# Sequence changes in a minibinder against dTDP-4-dehydrorhamnose 3,5-epimerase

The target was dTDP-4-dehydrorhamnose 3,5-epimerase from Pseudomonadota.

Target sequence: MIEGVIKTDLTIVPMNTGSILHAYLKTQNAHIDIQEIYFSTIQHESIRAWKCHTQMTINLSVVSGSIKIAMIDGRKNSTSYLSIDEIILSQSPYFRLTIPPGIWYGFLGLTSPDSIICNIADLAHDPKEIMRKDYNDFDYTF

Starting minibinder sequence: MTEAEKQAAKYMALKRIKKRHYGEMTKEQQANIDKQMKEIKEIIIKALGSEEAYLKFKEKYMGD

Computed backbone of the complex, before any changes:
């Protein structure tokens, strides 16, 4: 696993009429200094890559559908520098993936209809701290 | 894709990274990427069930 990437198990509470998907519970989770929460979607077989935050820690969960996340460690001082991790996010198992700054990441949508991703971020959106690369800039295939 | 095929794609990505960047890595970073590639090979062998199956798989999915 890339250094500092953390999985935190999350709860789904089943009910007769549906389910409650917990995204964050301060009393039971590691503290997040929440600055922004948003949901995004990704289509089946679509790829959205590559982004790297220089300051933001992102906390991702998938509340509907399934995605593959690929991560490449861009931190030159990390023992896991240029290592690749791949993780599937869904409701089964249901967890939050914490990605510290300096890690390149991208998504592949695995299911239809569109998968829905929750991000809980410790920094509001700031283009000045975001680096981007084209999909083909790494020799990685989803 | 099968689990073995997914792991082979990851292995090949690391192989290309290694080809381009190994000389600029520290000894510790070199050891880590080599360890990751070895672990992937072991996962593939386990998924395929034998060394014989792995050698056939390697020729199809993990050659240049």
């Amino acid at each position: 696993m890339i250094e500092g990437v953390i999985k935190t198990d999350l709860t789904i509470v089943p009910m007769n009429t549906g389910s409650i998907l917990h995204a964050y519970l301060k009393t039971q989770n590691a503290h997040i200094d929440i600055q922004e929460i948003y949901f995004s979607t990704i289509q089946h077989e679509s790829i959205r890559a590559w982004k790297c935050h220089t300051q933001m820690t992102i906390n991702l969960s998938v509340v509907s559908g399934s995605i593959k996340i690929a991560m490449i460690d861009g931190r030159k001082n990390s023992t896991s520098y240029l290592s690749i991790d791949e993780i599937i996010l869904s409701q089964s198992p249901y967890f939050r993936l914490t990605i510290p700054p300096g890690i390149w990441y991208g998504f592949l949508g695995l299911t239809s209809p569109d998968s829905i991703i929750c991000n809980i971020a410790d920094l509001a959106h700031d283009p000045k701290e975001i680096m981007r690369k084209d999909y083909n800039d790494f020799d990685y295939t989803f | 894709m099968t689990e073995a095929e997914k792991q082979a794609a990851k292995y090949m990505a690391l192989k290309r990274i290694k080809k381009r960047h190994y000389g600029e890595m520290t000894k510790e970073q070199q050891a880590n990427i080599d360890k990751q590639m070895k672990e992937i090979k072991e996962i593939i062998i386990k998924a395929l069930g034998s060394e014989e199956a792995y050698l056939k798989f390697k020729e199809k999915y993990m050659g240049d």

All structures were computer-generated models, and the effects on binding were predicted from their interfaces rather than measured.

## 1. K6R, A9G and I17F

With K6R, A9G and I17F, all in the binder's first helix, predicted engagement with the target intensified greatly. I17 had rested against the target's strand residues L82 and I84. F17 kept both and also reached target I72 and F138, suggesting that the larger ring covered this hydrophobic patch more fully.

Neither K6 nor A9 had held a steady contact. G9 still had none, while R6 lay near target K68, a potentially repulsive pairing of positive charges. Elsewhere, binder M25 gained packing against target Y81, and binder R20 lost its salt bridge to target D139. F17 offered the most plausible explanation, but its contribution was not isolated here. All three changes were carried forward.

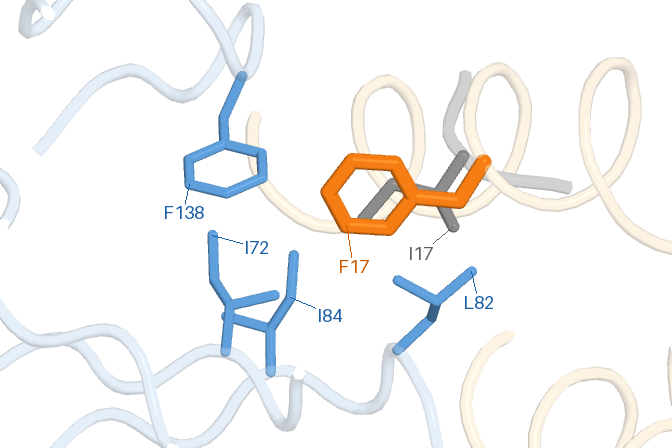
I17F is shown with the old side chain in gray, the new one in orange, and target I72, L82, I84 and F138 in blue. Throughout, dashed lines are the polar contacts of just the one model drawn; the text follows the consensus of the predictions, so the two can differ.

## 2. M1W

Variant M1W, assessed against the target, showed a large loss in predicted affinity. M1, in the loop at the binder's N-terminus, had leaned on target T141, whereas the tryptophan variant could not be placed reliably on the target. A rigid, bulky indole may have fitted poorly where flexible methionine could adapt, though there were no dependable new contacts to confirm this. M1 stayed.

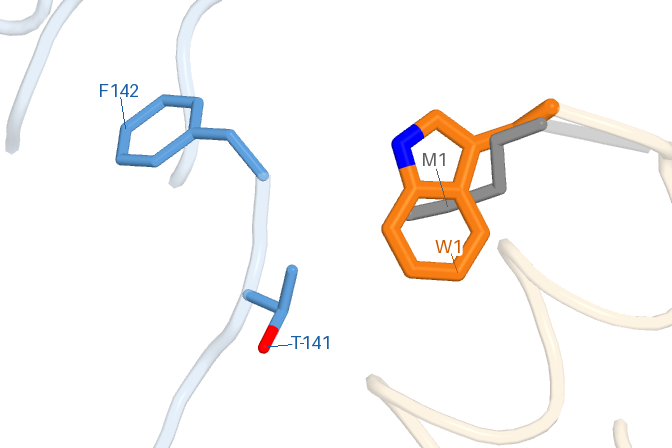
M1W is overlaid on the earlier design's pose beside target T141 and F142.

## 3. M1F, R6Q and N32R

Together, M1F, R6Q and N32R were expected to weaken binding severely. In the best design so far, M1 touched target T141, R6 sat near target K68, and N32 in the second helix hydrogen-bonded to target S83. The variant had no convincing bound arrangement.

An aromatic residue at position 1 echoed M1W, but a long, charged arginine might equally have failed to reproduce asparagine's short-range hydrogen bond. The effects could not be separated, and none of the changes was kept.

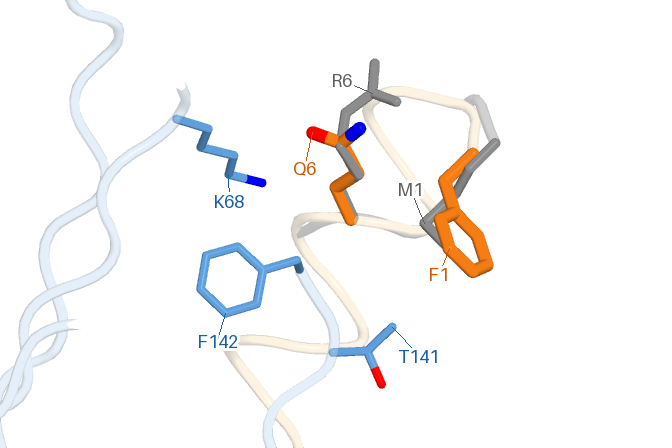
M1F and R6Q are overlaid on the earlier design's pose with target K68, T141 and F142.

## 4. I40V

What I40V did to predicted binding, relative to the best design so far, was improve it. The change trimmed one carbon from a branched hydrophobic side chain in the second helix. Neither isoleucine nor valine touched the target consistently, so the contacts did not explain the gain. V40 was carried forward.

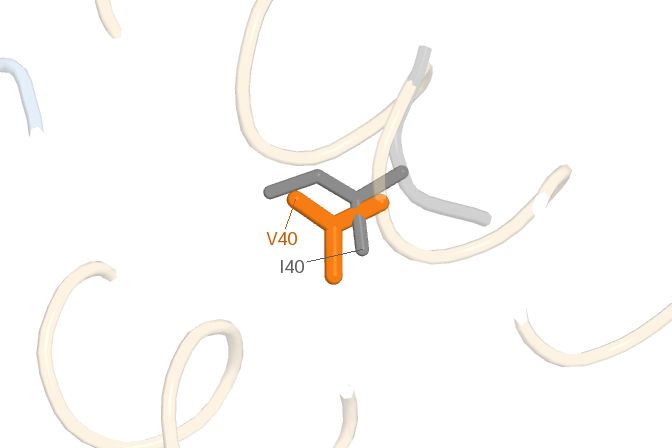
I40V is shown with no target residue near enough to be drawn.

## 5. K10E

The K10E variant's modelled engagement with the target faded sharply. K10, in the first helix, had lain against target I84 and hydrogen-bonded to its backbone. With glutamate there, no trustworthy binding position emerged.

Glutamate is shorter than lysine and, when charged, cannot donate a side-chain hydrogen bond, so it probably gave up this link to the target strand. Its negative charge may also have been unwelcome near target E86. K10 was retained.

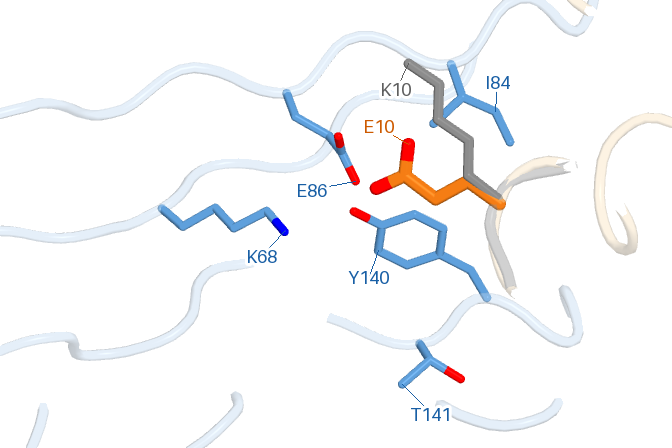
K10E is overlaid on the earlier design's pose among target K68, I84, E86, Y140 and T141.

## 6. A13P and F17Q

Variant A13P with F17Q, evaluated against the target, gave a large drop in computed affinity. A13 had only grazed target I84, F138, D139 and Y140, and P13 sat more firmly against all but F138. Q17 touched target L82 and hydrogen-bonded to its backbone, but lost the contacts F17 had made with target I72, I84 and F138.

Binder R6 gained a salt bridge to target E86, and binder G9 a backbone-to-backbone hydrogen bond with target T141. Meanwhile, binder M1 and M25 lost their packing against target T141 and Y81, respectively. The added polar bonds apparently could not make up for poorer hydrophobic coverage, and proline may also have strained the first helix. Both changes were dropped.

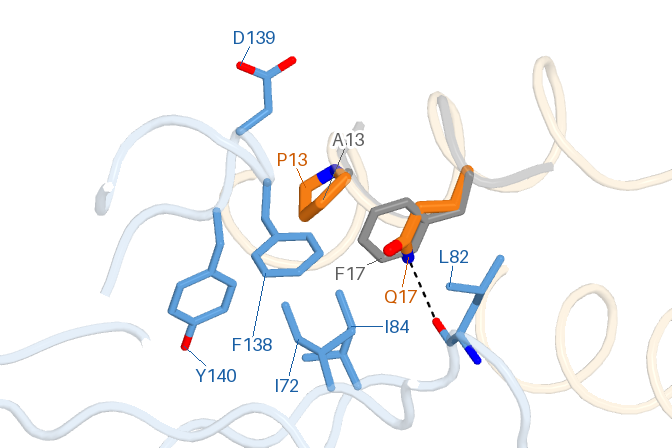
F17Q and A13P are shown with target I72, L82, I84, F138, D139 and Y140.

## 7. F17N

F17N was expected to weaken binding. Like glutamine, asparagine contacted target L82 and hydrogen-bonded to its backbone while giving up target I72, I84 and F138. Binder A13 gained packing against target Y140, as did binder L14 against target S83.

This single change supported the inference that covering the hydrophobic patch was worth more than adding a hydrogen bond there. The loss was milder than in variant 6, although that difference could have come from either the proline or the choice of amide. F17 remained.

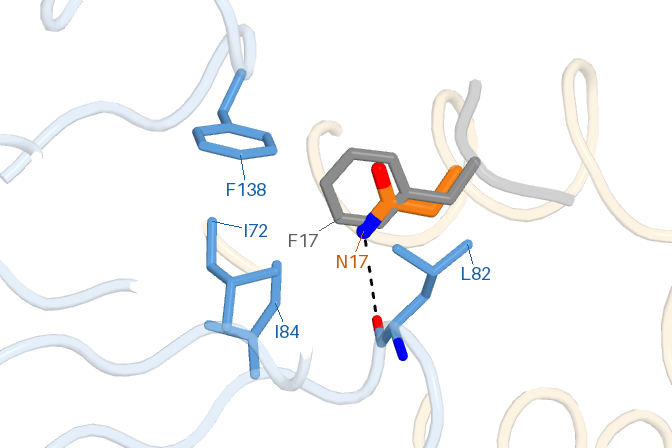
F17N is shown facing target I72, L82, I84 and F138.

## 8. K10Y and R16Q

What K10Y and R16Q did to modelled binding was reduce it greatly. In the first helix, K10 had been bonded to the backbone of target I84, and R16 had rested on target D139 and formed a salt bridge with it. The variant's placement was too uncertain to assign new contacts.

Each change removed a positive charge. Glutamine could not preserve a salt bridge, and tyrosine was probably a poor geometric substitute for lysine, but this pair alone did not show which mattered more. Neither was adopted.

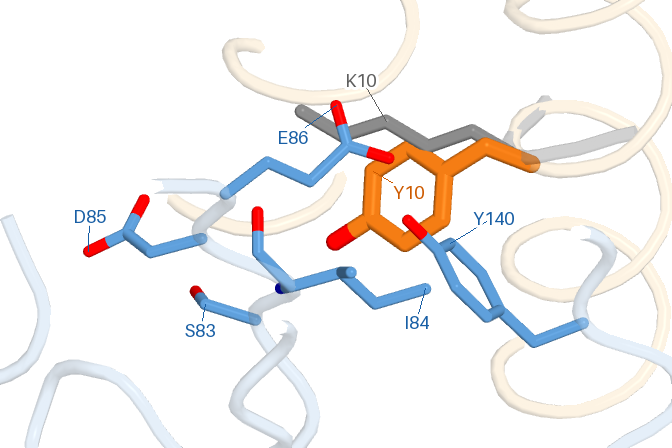
K10Y is overlaid on the earlier design's pose beside target S83, I84, D85, E86 and Y140.

## 9. Q29K and I33F

With Q29K and I33F in the second helix, predicted engagement fell steeply. Q29 had hydrogen-bonded to the backbone of target K76 and S78 while nestling against S78, T79 and Y81 in the same target loop. I33 had only brushed target L82. No reliable complex was obtained for the variant.

Lysine lacks the amide that lets glutamine both donate and accept hydrogen bonds, so it may have lost hold of the loop. Phenylalanine might also have crowded the space beside target L82. The best design so far was unchanged.

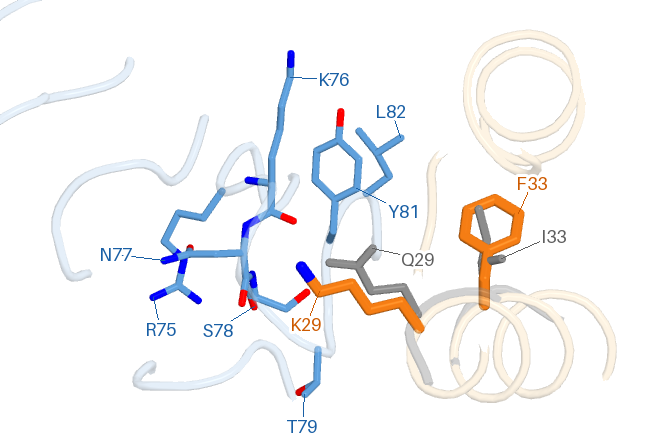
Q29K and I33F are overlaid on the earlier design's pose with target R75, K76, N77, S78, T79, Y81 and L82.

## 10. R6Q and E24Q

Variant R6Q with E24Q, assessed against the target, showed a large loss in predicted affinity. Both positions were in the first helix, where R6 had been near the like-charged target K68 and E24 had made only glancing contact with target Y81. The variant did not settle into a credible bound position.

The old contacts did not explain this, since removing a positive charge near a lysine might have been expected to help. R6 and E24 were kept.

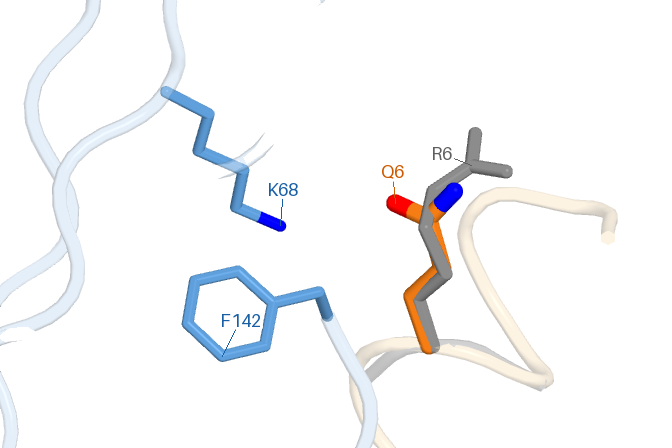
R6Q is overlaid on the earlier design's pose near target K68 and F142.

## 11. K10Y

K10Y alone was expected to weaken binding severely. Where K10 had supplied packing and a backbone hydrogen bond at target I84, the tyrosine variant again lacked a dependable placement. This change was therefore sufficient for a large loss without R16Q, whose own effect remained unknown.

Taken with K10E, the result suggested that the site suited lysine's combination of a slender, flexible chain and a positive, hydrogen-donating tip. K10 stayed.

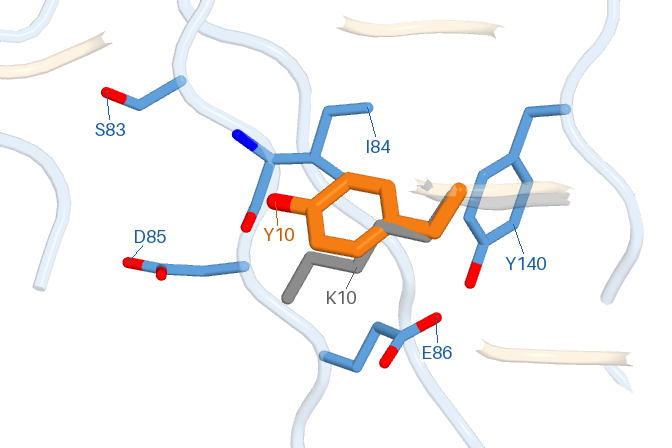
K10Y is laid onto the earlier design's pose with target S83, I84, D85, E86 and Y140.

## 12. G9N and I33M

The predicted effect of G9N and I33M, relative to the best design so far, was to improve binding. G9 had scarcely reached target D139, whereas N9 rested against T141 in the target's C-terminal loop. M33, like I33, only skimmed target L82, and binder Q36 lost its packing against target I84.

Asparagine gave position 9 a small polar side chain suited to a neighboring threonine, which may have helped, though methionine's flexibility could also have contributed. Both changes were carried forward.

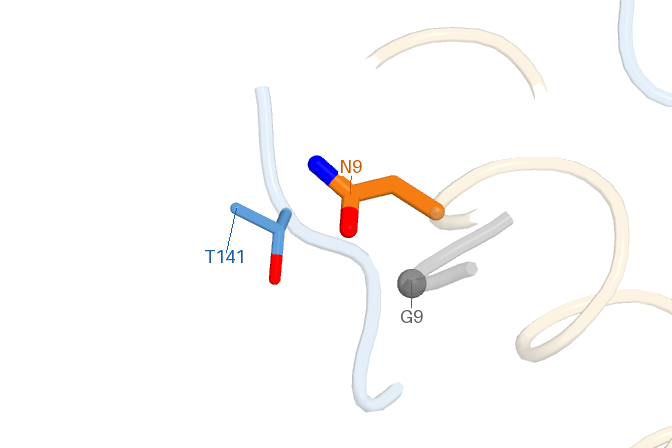
G9N is shown next to target T141.

## 13. A13L

The A13L variant's engagement with the target was predicted to intensify. In the best design so far, A13 in the first helix lay against target Y140. Leucine kept that contact and extended to target I84 and F138, probably filling space over the hydrophobic patch it shared with binder F17.

Nearby, binder R6 gained packing against target F142, N9 a hydrogen bond to target T141, and K10 a salt bridge to target E86. Binder R16 lost a hydrogen bond to the backbone of target D139. Some of the benefit may thus have come from adjustments along the helix. L13 was carried forward.

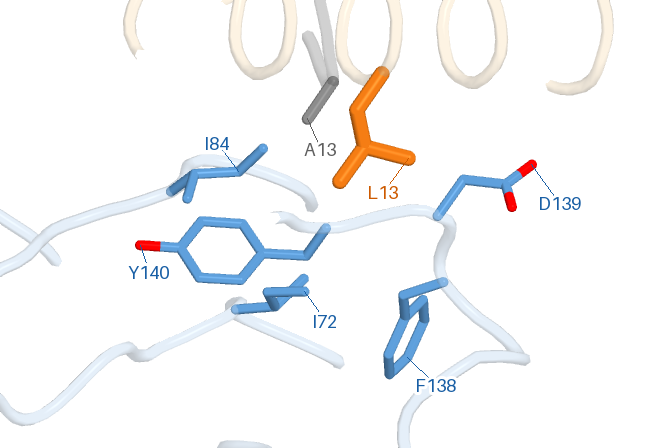
A13L is shown among target I72, I84, F138, D139 and Y140.

## 14. M37L

Variant M37L, evaluated against the target, showed essentially no change in computed affinity. Neither side chain made a lasting target contact from this position in the second helix, consistent with a tolerated swap between similarly sized hydrophobic residues. M37 was left in place.

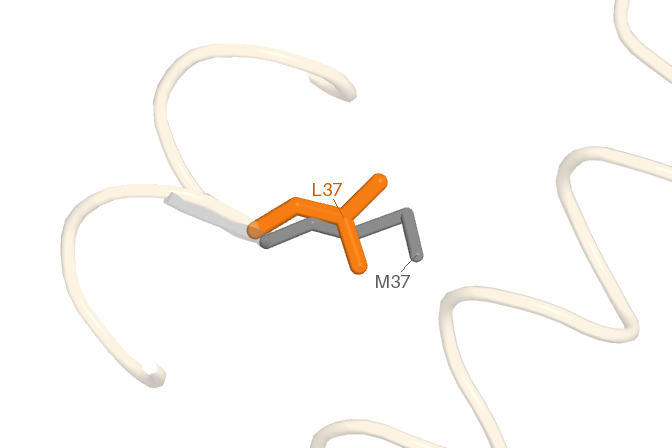
M37L is shown with no target residue within drawing range.

## 15. R6L and Q36L

R6L and Q36L together were expected to weaken binding greatly. R6 had lain against target F142 and near target K68. Q36, in the second helix, had contacted target S83 and I84 and hydrogen-bonded to the latter's backbone. The variant could not be positioned with confidence.

Leucine's side chain could not make that hydrogen bond, which offered one explanation. However, variants 3 and 10 had also replaced R6 and fared badly, each likewise alongside other changes, so neither position could be singled out. Both changes were discarded.

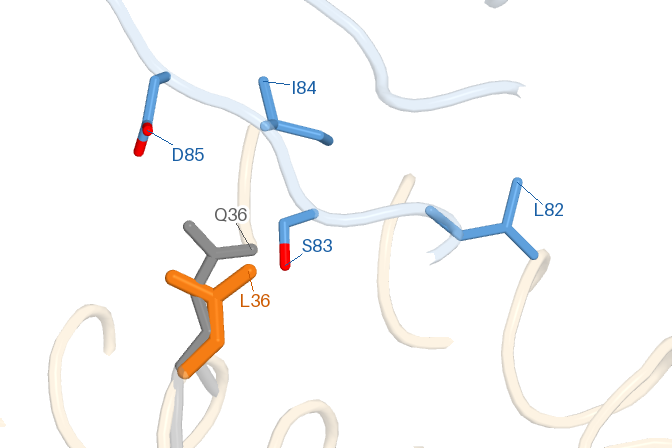
Q36L is overlaid on the earlier design's pose along target L82, S83, I84 and D85.

## 16. L13F

What L13F did to predicted binding was reduce it sharply. L13 had fitted against target I84, F138 and Y140, but the phenylalanine variant yielded no well-defined complex. Since leucine had improved on alanine, the site appeared to have room for a medium aliphatic side chain but not for a broad, rigid ring. L13 was retained.

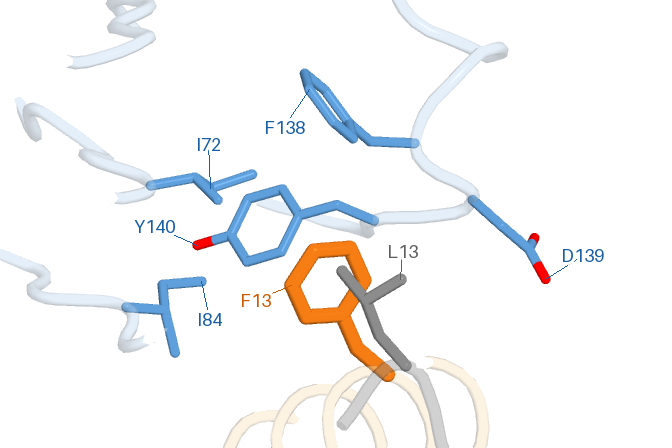
L13F is shown with target I72, I84, F138, D139 and Y140.

## The final design and what the predictions favored

The overall best was variant 13, predicted to bind far better than the starting design. It differed from the start by K6R, A9N (by way of glycine), A13L, I17F, I33M and I40V, and its interface was modelled with confidence.

Final sequence: MTEAERQANKYMLLKRFKKRHYGEMTKEQQANMDKQMKEVKEIIIKALGSEEAYLKFKEKYMGD

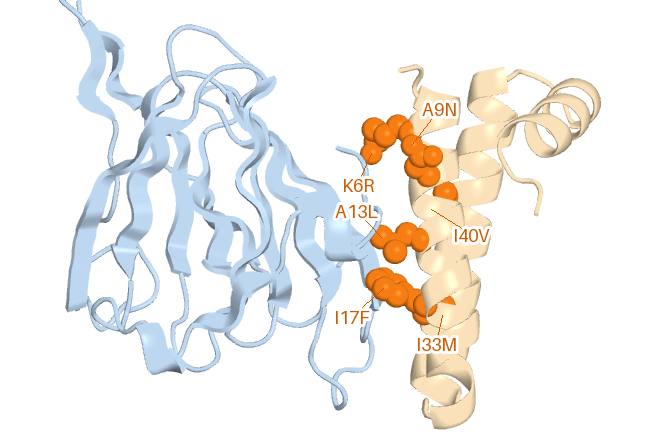
The whole final complex is shown with the target in pale blue, the binder in pale orange, and side chains that differ from the start as orange spheres.

The predictions favored close hydrophobic coverage of target I72, L82, I84, F138 and Y140. On the binder, this meant an aromatic ring at position 17 and a leucine-sized side chain at 13, with L14, H21, M25 and M33 adding contacts around target L82 and I84.

Around that patch, the favored design used polar side chains, several of them bonded to the target's backbone. Binder K10, which linked target I84 and E86, had the strongest support from single changes. Binder Q29 held the target loop at K76 and S78, while binder N32 and Q36 bonded to target S83 and I84. Near the target's C-terminus, binder M1 and N9 met target T141, R6 met target F142, and R16 paired with target D139. The evidence for binder positions 6, 9, 16, 29, 32, 33 and 36 came only from combined changes, and valine was preferred at 40 for no visible interface reason.

The predictions argued against a polar amide at binder position 17, an aromatic ring at 1 or 13, and glutamate or tyrosine at 10. Less conclusively, they also disfavored proline at 13, replacing R6, and removing the hydrogen-bonding amides at 29, 32 and 36.